# Substitutions in an antibody Fv designed against HI_0293

The target is the MerR-type helix-turn-helix domain of HI_0293, a probable heavy metal-dependent transcriptional regulator from Haemophilus influenzae.

Target sequence: MNISEAAKLVGLSTKQIRDYEKMGLIKPAVRSLSGYRNYGESDLERLHFIRHSRNVGFSLHQIAQLLAL

Starting Fv, numbered sequentially along each chain: VH: QVQLVQSGAEVKKPGSSVKVSCKASGGSSNNYLLSWVRQAPGQGLEYLGYIIPLFGMKRYNQKFKGRVTITADKSTSTAYMELSSLRSEDTAVYYCARFPLIPDSENYPDYWGQGTMVTVSS VL: DVVMTQSPLSLPVTLGQPASISCRSSQSLVNSFGETNLYWFQQRPGQSPRRLIYKVSNRDSGVPDRFSGSGSGTDFTLKISRVEAEDVGVYYCMQMLQFPITFGQGTKLEIK

Predicted structure:
């Protein structure tokens, strides 16, 4: 699915998803033949985890460290 | 002050399973990796895996994946580690430990259980 | 996996003399926030391990100031300025940068 579909599904903005990619919280998206970002099931699971962790009060710093483990 | 108390020593036959408990008293568990580490007699420390009870997030060292299961019961502040298909090489002291989830504070210590000896013999 | 290599593995020391333990990681332990995820543990005979030093050089509460940690990147050192009888045990370095968490082989400190 594309970035707009992923954002809607996980309850994030497309800017947030791009920022998380820049920060290394998620892997760079696989690109479609047209060059658009393509998100799979594992990408969505990771985005759901990031959103949930933010909602319970974890900082992005703490989340980055959790995801490295 | 947190205290981790583990279940007692066990003697097991090869091919069986063992389940070790780790009960926490005091403090909050939300900011810790709840880890399992083992030490064979006269040997070093070996990391098995962790659970973060707040998220249910778990990871197992691939060396043990398929044989290790880690669970937690938040209502009793108790974590469990189960090791299946036991071999003589699994004879070790098994520790639970709470490592701080990335110290935002220098004052967050680790806490270790007293260890549980698991002996696997025919 | 990140390999942690300690040297020496056996360290006999005269009481009151300094001791130095080396730990080398197979890759940098610096995270994206500039923190170095290297830790030192002590295991006294018959006891559970305990943390002495977190993030290279920070002593835990209750750890005597004769213990100090240093290093950067991939090379780290634990020093004891004057060894006391209570310092007997095995010392481990550990990385907590990435999974799986890994330990050095251990350094057994003995009084000779």
């Amino acid at each position: 699915m594309n970035i707009s579909e992923a954002a809607k599904l996980v309850g994030l903005s497309t800017k947030q998803i791009r920022d998380y990619e820049k920060m290394g919280l998620i892997k760079p998206a696989v690109r479609s033949l047209s060059g658009y970002r393509n998100y799979g099931e594992s990408d969505l699971e990771r985005l759901h985890f990031i959103r949930h962790s933010r909602n319970v009060g974890f900082s992005l710093h703490q989340i980055a460290q959790l995801l490295a483990l | 002050q947190v205290q981790l108390v583990q279940s007692g020593a066990e003697v097991k036959k090869p091919g069986s399973s063992v389940k070790v408990s780790c009960k926490a008293s005091g403090g909050s568990s939300n900011n810790y990796l709840l880890s399992w580490v083992r030490q064979a007699p006269g040997q070093g420390l070996e990391y098995l895996g962790y659970i973060i009870p707040l998220f249910g997030m778990k990871r197992y060292n691939q060396k043990f994946k398929g044989r290790v299961t880690i669970t937690a019961d938040k209502s009793t502040s108790t974590a469990y580690m189960e090791l299946s298909s036991l071999r003589s090489e699994d004879t070790a002291v098994y520790y639970c430990a709470r490592f701080p989830l990335i110290p935002d504070s220098e004052n967050y210590p680790d806490y270790w259980g007293q260890g549980t000896m698991v002996t696997v013999s025919s | 996996d990140v390999v942690m290599t300690q040297s020496p593995l056996s360290l006999p020391v005269t009481l009151g003399q300094p001791a130095s333990i080396s730990c080398r990681s197979s890759q940098s332990l610096v995270n994206s926030f500039g923190e170095t995820n290297l830790y030192w543990f002590q295991q006294r005979p018959g006891q559970s391990p305990r943390r002495l030093i977190y993030k290279v050089s920070n002593r835990d509460s209750g750890v005597p100031d004769r213990f100090s940690g240093s290093g950067s990147g991939t090379d780290f050192t634990l020093k004891i300025s004057r060894v006391e009888a209570e310092d007997v045990g095995v010392y481990y370095c550990m990385q907590m940068l990435q999974f799986p968490i890994t330990f050095g082989q251990g350094t057994k400190l003995e009084i000779k």

All structures and effects on binding described here are computational predictions, not measurements.

## Trial 1: glycine in place of heavy-chain Asp104

On this prediction, glycine in place of heavy-chain Asp104 would leave binding about the same. Neither residue at this CDR-H3 position makes steady contact with the target, which suggests that the carboxylate is dispensable. The starting Fv remains the working design.

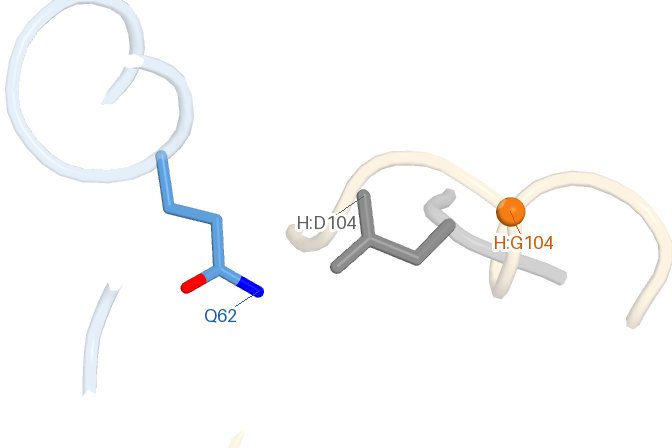
Glycine in place of heavy-chain Asp104 near target Gln62, with the old residue gray, the new one orange and the target blue. Each close-up shows one of several predicted models, with close polar atoms joined by dashes; the text follows the consensus of the predictions, so the two can differ.

## Trial 2: histidine in place of heavy-chain Asp104, leucine in place of light-chain Ile101

With histidine in place of heavy-chain Asp104 and leucine in place of light-chain Ile101, predicted affinity is probably lower. Beforehand, the aspartate has no steady partner and the CDR-L3 isoleucine only grazes target Leu69. The variant cannot be placed reliably on the target, so contacts offer no explanation. Neither substitution is kept.

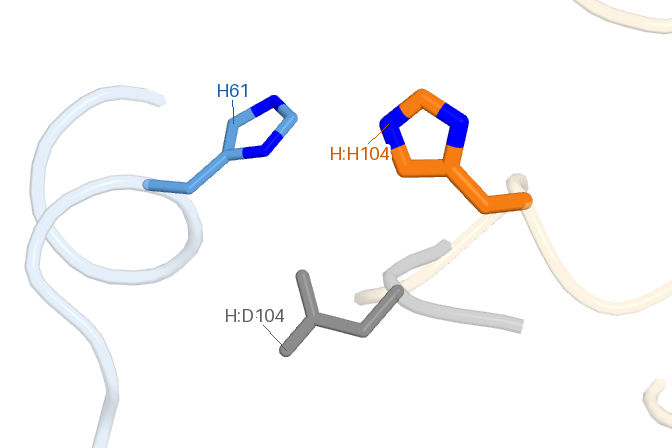
Histidine in place of heavy-chain Asp104 near target His61, with the previous binder overlaid on the new pose.

## Trial 3: tryptophan in place of heavy-chain Arg59, isoleucine in place of light-chain Phe99

The computed consequence of tryptophan in place of heavy-chain Arg59 and isoleucine in place of light-chain Phe99 is weakened binding. Both original residues lie against target Leu69. The CDR-H2 arginine also hydrogen-bonds to its backbone, while the CDR-L3 phenylalanine shares a backbone hydrogen bond with target Ala68. Disturbing this cluster may be costly, but the new pose is too uncertain to tell, and neither substitution is isolated. Both are dropped.

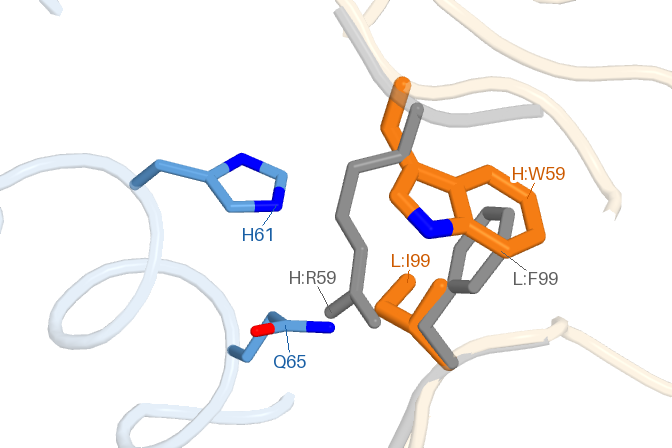
Tryptophan in place of heavy-chain Arg59 and isoleucine in place of light-chain Phe99, with target His61 and Gln65 and the previous binder overlaid on the new pose.

## Trial 4: isoleucine in place of light-chain Ser32

Isoleucine in place of light-chain Ser32 is a predicted gain for binding. The CDR-L1 serine has no steady contact, whereas isoleucine reaches target Gly24 in a loop and Ala64 in a helix. Neighboring light-chain Phe33 also picks up target Leu60. The larger, nonpolar side chain plausibly covers surface left accessible by the small glycine and alanine. This variant becomes the working design.

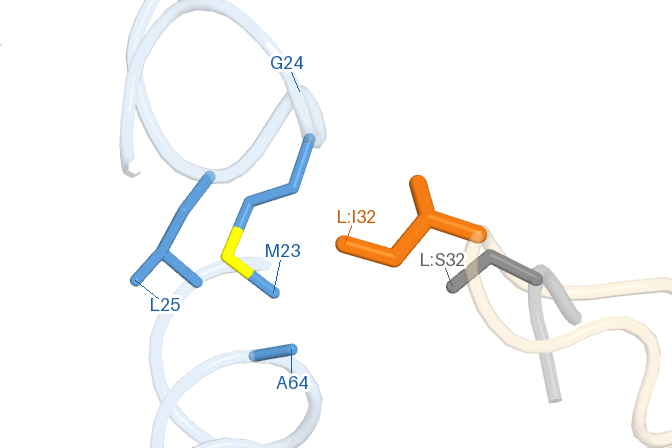
Isoleucine in place of light-chain Ser32, with target Met23, Gly24, Leu25 and Ala64.

## Trial 5: methionine in place of light-chain Phe99

With methionine in place of light-chain Phe99, the binder is expected to be on par with the working design. Methionine preserves packing against target Leu69, so an aromatic ring seems unnecessary. Hydrogen bonds to the backbone of target Ala68 and Leu69 disappear, perhaps offset by new ones from heavy-chain Asp104 to target His61 and light-chain Glu35 to target Gln65. The substitution is not adopted.

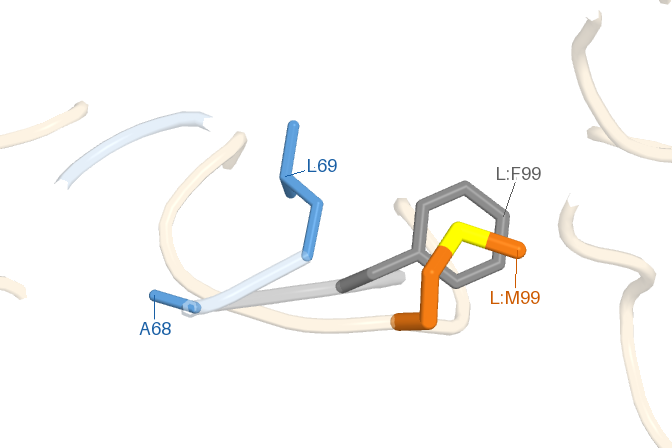
Methionine in place of light-chain Phe99, with target Ala68 and Leu69.

## Trial 6: leucine in place of light-chain Asn37

Against the working design, the variant with leucine in place of light-chain Asn37 is predicted to bind tighter. The CDR-L1 asparagine only brushes target Gln65, leucine makes no steady contact, and light-chain Met96 loses its contact with target Leu69. These changes do not explain the improvement. The leucine is carried forward.

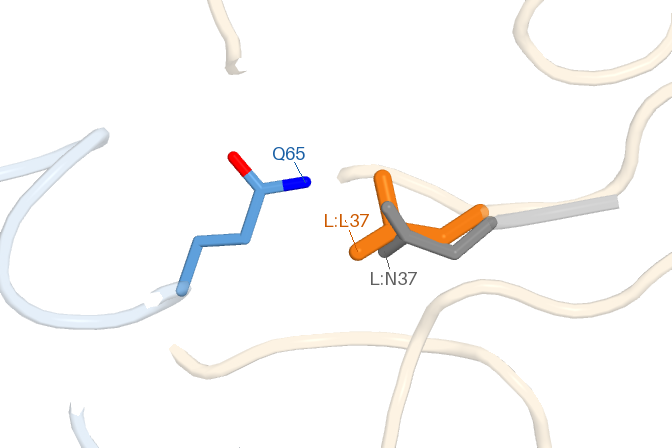
Leucine in place of light-chain Asn37, with target Gln65.

## Trial 7: threonine in place of heavy-chain Ser28

As modelled, threonine in place of heavy-chain Ser28 would make little difference to binding. Neither residue engages the target consistently from this CDR-H1 position, so the added methyl group apparently has nothing to pack against. The working design keeps serine.

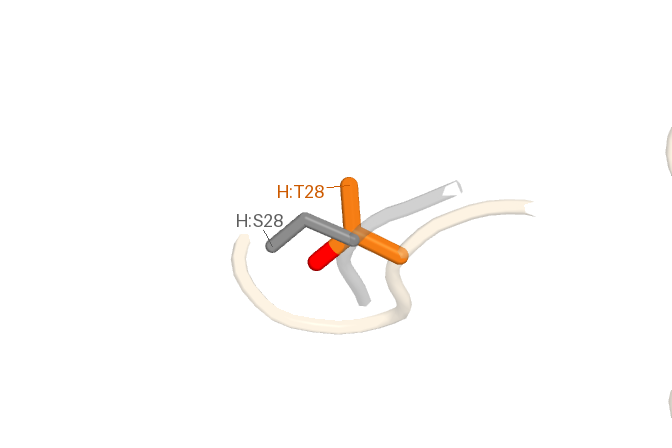
Threonine in place of heavy-chain Ser28, with no target residue near enough to show.

## Trial 8: leucine in place of light-chain Ile32

Computed affinity with leucine in place of light-chain Ile32 turns out lower. In the working design, isoleucine touches target Gly24, Leu25 and Ala64, of which leucine retains only Gly24. Some heavy-chain packing is also lost. Since the side chains are nonpolar isomers, shape is the likely cause: branching next to the backbone seems to fit better between the target's loop and helix. Isoleucine stays.

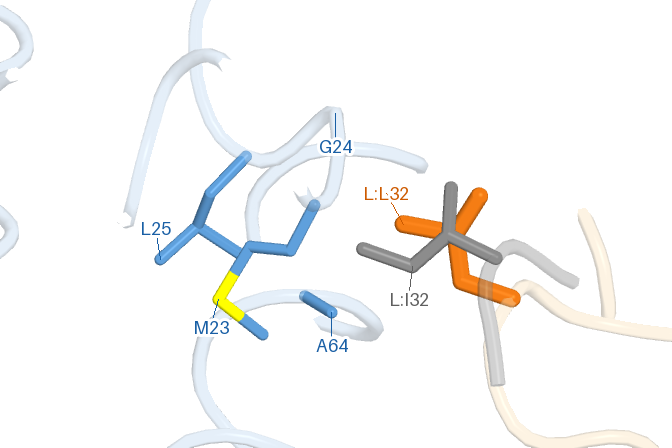
Leucine in place of light-chain Ile32, with target Met23, Gly24, Leu25 and Ala64.

## Trial 9: glutamine in place of light-chain Glu35

The predicted consequence of glutamine in place of light-chain Glu35 is preserved binding. The CDR-L1 glutamate has only marginal contact with target His61 at this stage, and the neutral glutamine rests against the same residue. Elsewhere, CDR-H3 gains contacts while CDR-H2 loses some. The negative charge appears inessential here, and the working design is unchanged.

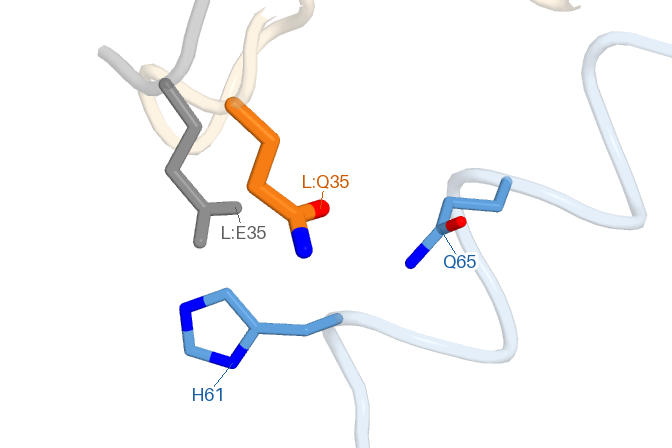
Glutamine in place of light-chain Glu35, with target His61 and Gln65.

## Trial 10: histidine in place of heavy-chain Phe55

Histidine in place of heavy-chain Phe55 is roughly neutral for modelled binding. The CDR-H2 phenylalanine covers a largely nonpolar patch formed by target Phe49, His52, Ser53, Val56 and Phe58. Histidine loses Val56, keeps the rest and adds a hydrogen bond to Ser53. Its flat ring probably does much the same job, with the polar bond compensating for reduced packing. Phenylalanine is retained.

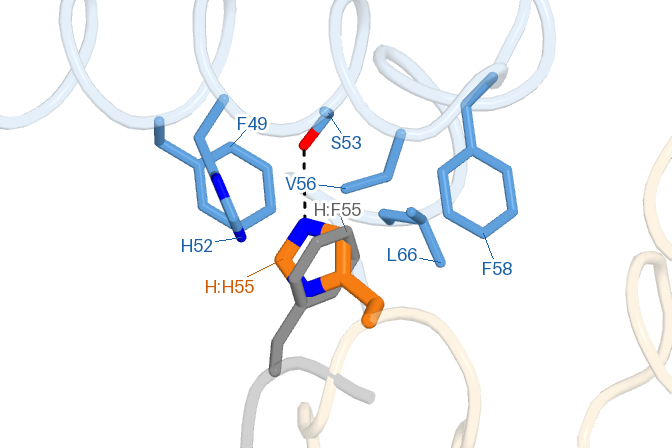
Histidine in place of heavy-chain Phe55, with target Phe49, His52, Ser53, Val56, Phe58 and Leu66.

## Trial 11: leucine in place of heavy-chain Ile52, methionine in place of light-chain Phe99

With leucine in place of heavy-chain Ile52 and methionine in place of light-chain Phe99, binding is expected to be slightly tighter. The CDR-H2 leucine keeps the isoleucine's contact with target Leu66 and extends to target Phe58. Methionine again holds target Leu69, while the backbone bond to target Ala68 and the bond from heavy-chain Tyr50 to Leu69 are lost.

Methionine alone is neutral in trial 5, which hints that the leucine's wider reach helps, although that comparison uses an earlier working design. Both substitutions are carried forward.

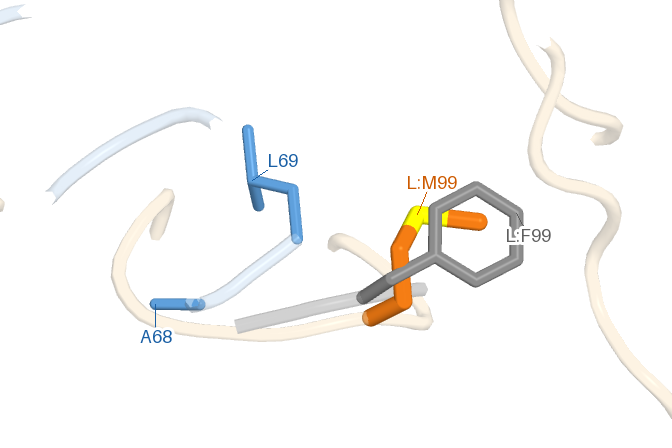
Methionine in place of light-chain Phe99, with target Ala68 and Leu69.

## Trial 12: serine in place of heavy-chain Phe55

Compared with the working design, the variant with serine in place of heavy-chain Phe55 is predicted to bind more weakly. Serine keeps none of the ring's contacts with target Phe49, His52, Ser53, Val56 and Phe58. Heavy-chain Tyr50 regains its hydrogen bond to target Leu69, evidently without making up the loss. Because polar histidine is tolerated, the problem is probably that serine is too small to span the patch. It is discarded.

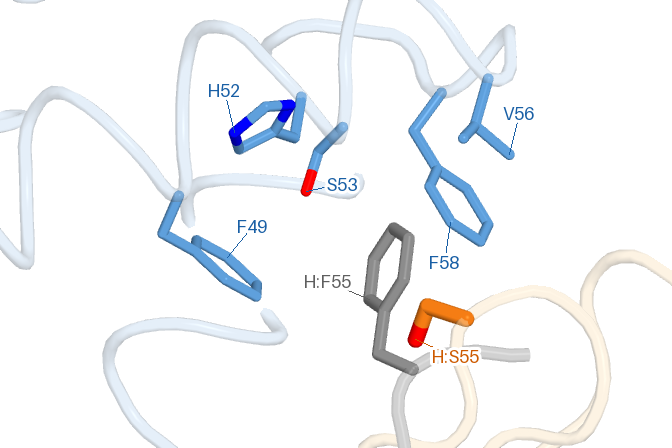
Serine in place of heavy-chain Phe55, with target Phe49, His52, Ser53, Val56 and Phe58.

## Trial 13: serine in place of light-chain Ile32, threonine in place of light-chain Glu35

On this prediction, serine in place of light-chain Ile32 together with threonine in place of light-chain Glu35 would weaken binding. Serine gives up packing against target Leu25 and Ala64 for a glancing contact with Met23, and threonine loses the glutamate's faint contact with target His61. The result agrees with trial 4, but the effects of the two substitutions cannot be separated. Neither is kept.

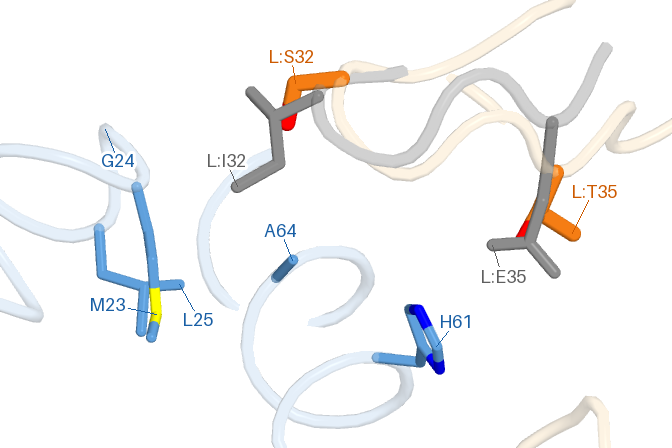
Serine in place of light-chain Ile32 and threonine in place of light-chain Glu35, with target Met23, Gly24, Leu25, His61 and Ala64.

## Trial 14: aspartate in place of light-chain Asn31

Predicted affinity with aspartate in place of light-chain Asn31 turns out higher. The CDR-L1 asparagine has no steady partner, whereas aspartate hydrogen-bonds to target His61. Light-chain Glu35 also settles against that histidine, though light-chain Ile32 loses target Leu25. Aspartate is close to asparagine in size, so the gain plausibly comes from its carboxylate, a stronger acceptor for the histidine's ring NH. It joins the working design.

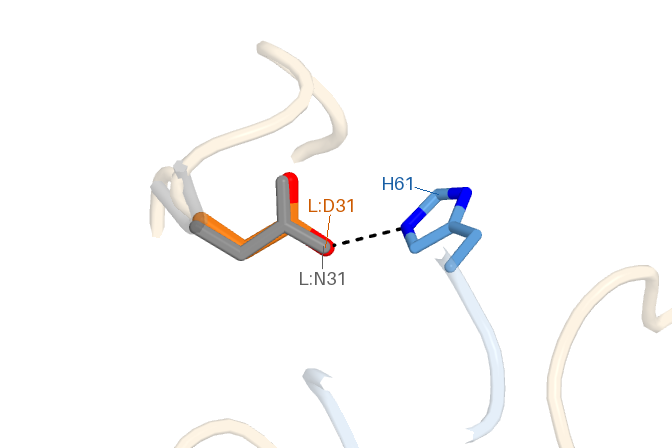
Aspartate in place of light-chain Asn31, with target His61.

## Trial 15: tryptophan in place of heavy-chain Tyr50

The computed consequence of tryptophan in place of heavy-chain Tyr50 is essentially unchanged binding. The larger CDR-H2 ring keeps the tyrosine's contact with target Leu69 and adds Leu66. However, heavy-chain Leu52 loses target Phe58 and heavy-chain Leu54 loses target Val56, so packing seems mainly to be redistributed. Tyrosine stays.

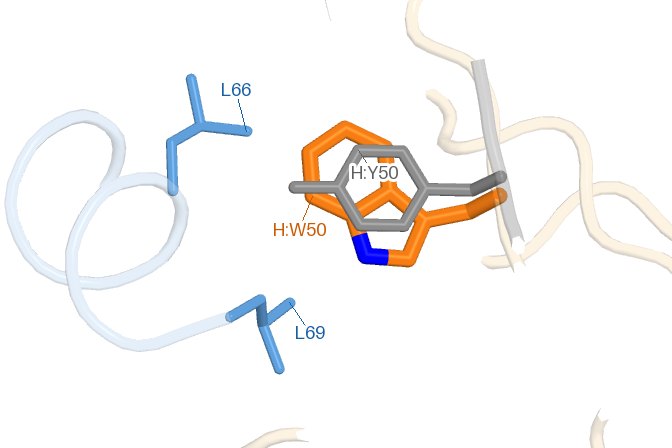
Tryptophan in place of heavy-chain Tyr50, with target Leu66 and Leu69.

## The combined substitutions

The best design is the working design from trial 14: VH: QVQLVQSGAEVKKPGSSVKVSCKASGGSSNNYLLSWVRQAPGQGLEYLGYILPLFGMKRYNQKFKGRVTITADKSTSTAYMELSSLRSEDTAVYYCARFPLIPDSENYPDYWGQGTMVTVSS VL: DVVMTQSPLSLPVTLGQPASISCRSSQSLVDIFGETLLYWFQQRPGQSPRRLIYKVSNRDSGVPDRFSGSGSGTDFTLKISRVEAEDVGVYYCMQMLQMPITFGQGTKLEIK

It differs from the start by heavy-chain Leu52 and light-chain Asp31, Ile32, Leu37 and Met99. Its predicted binding is far better than that of the starting Fv, and its interface is modelled with moderate confidence.

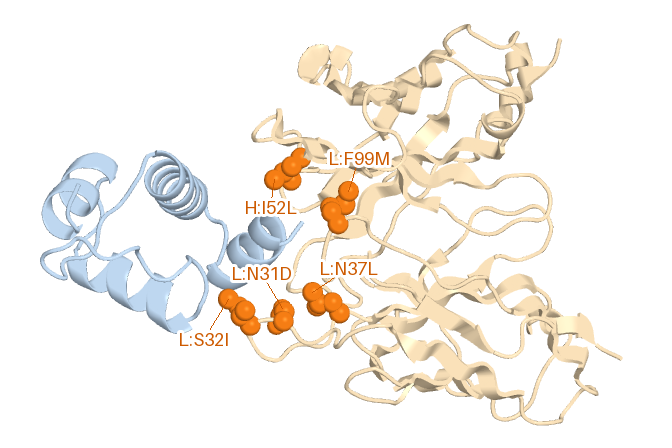
The final complex, with the target pale blue, the binder pale orange and side chains that differ from the start as orange spheres.

## What this target wants from a binder

The predictions favor broad, mostly nonpolar coverage of target Phe49, Val56, Phe58 and Leu66 by heavy-chain Leu52, Leu54, Phe55 and Met57. Heavy-chain position 55 appears to need a ring, with phenylalanine and histidine serving about equally. Heavy-chain Leu101, Ile102 and Pro103 line the target helix bearing Gln62 and Gln65, although no trial varies them.

In the light chain, the predictions favor aspartate at position 31 facing target His61 and isoleucine at position 32 against target Ala64. Leucine is preferred to asparagine at light-chain position 37, for reasons the contacts do not reveal. Target Leu69 accepts tyrosine or tryptophan at heavy-chain position 50 and phenylalanine or methionine at light-chain position 99, while heavy-chain Arg59 bonds to its backbone.

The predictions argue against serine at heavy-chain position 55 and against serine or leucine at light-chain position 32. They also disfavor pairing heavy-chain Trp59 with light-chain Ile99 and, less certainly, heavy-chain His104 with light-chain Leu101.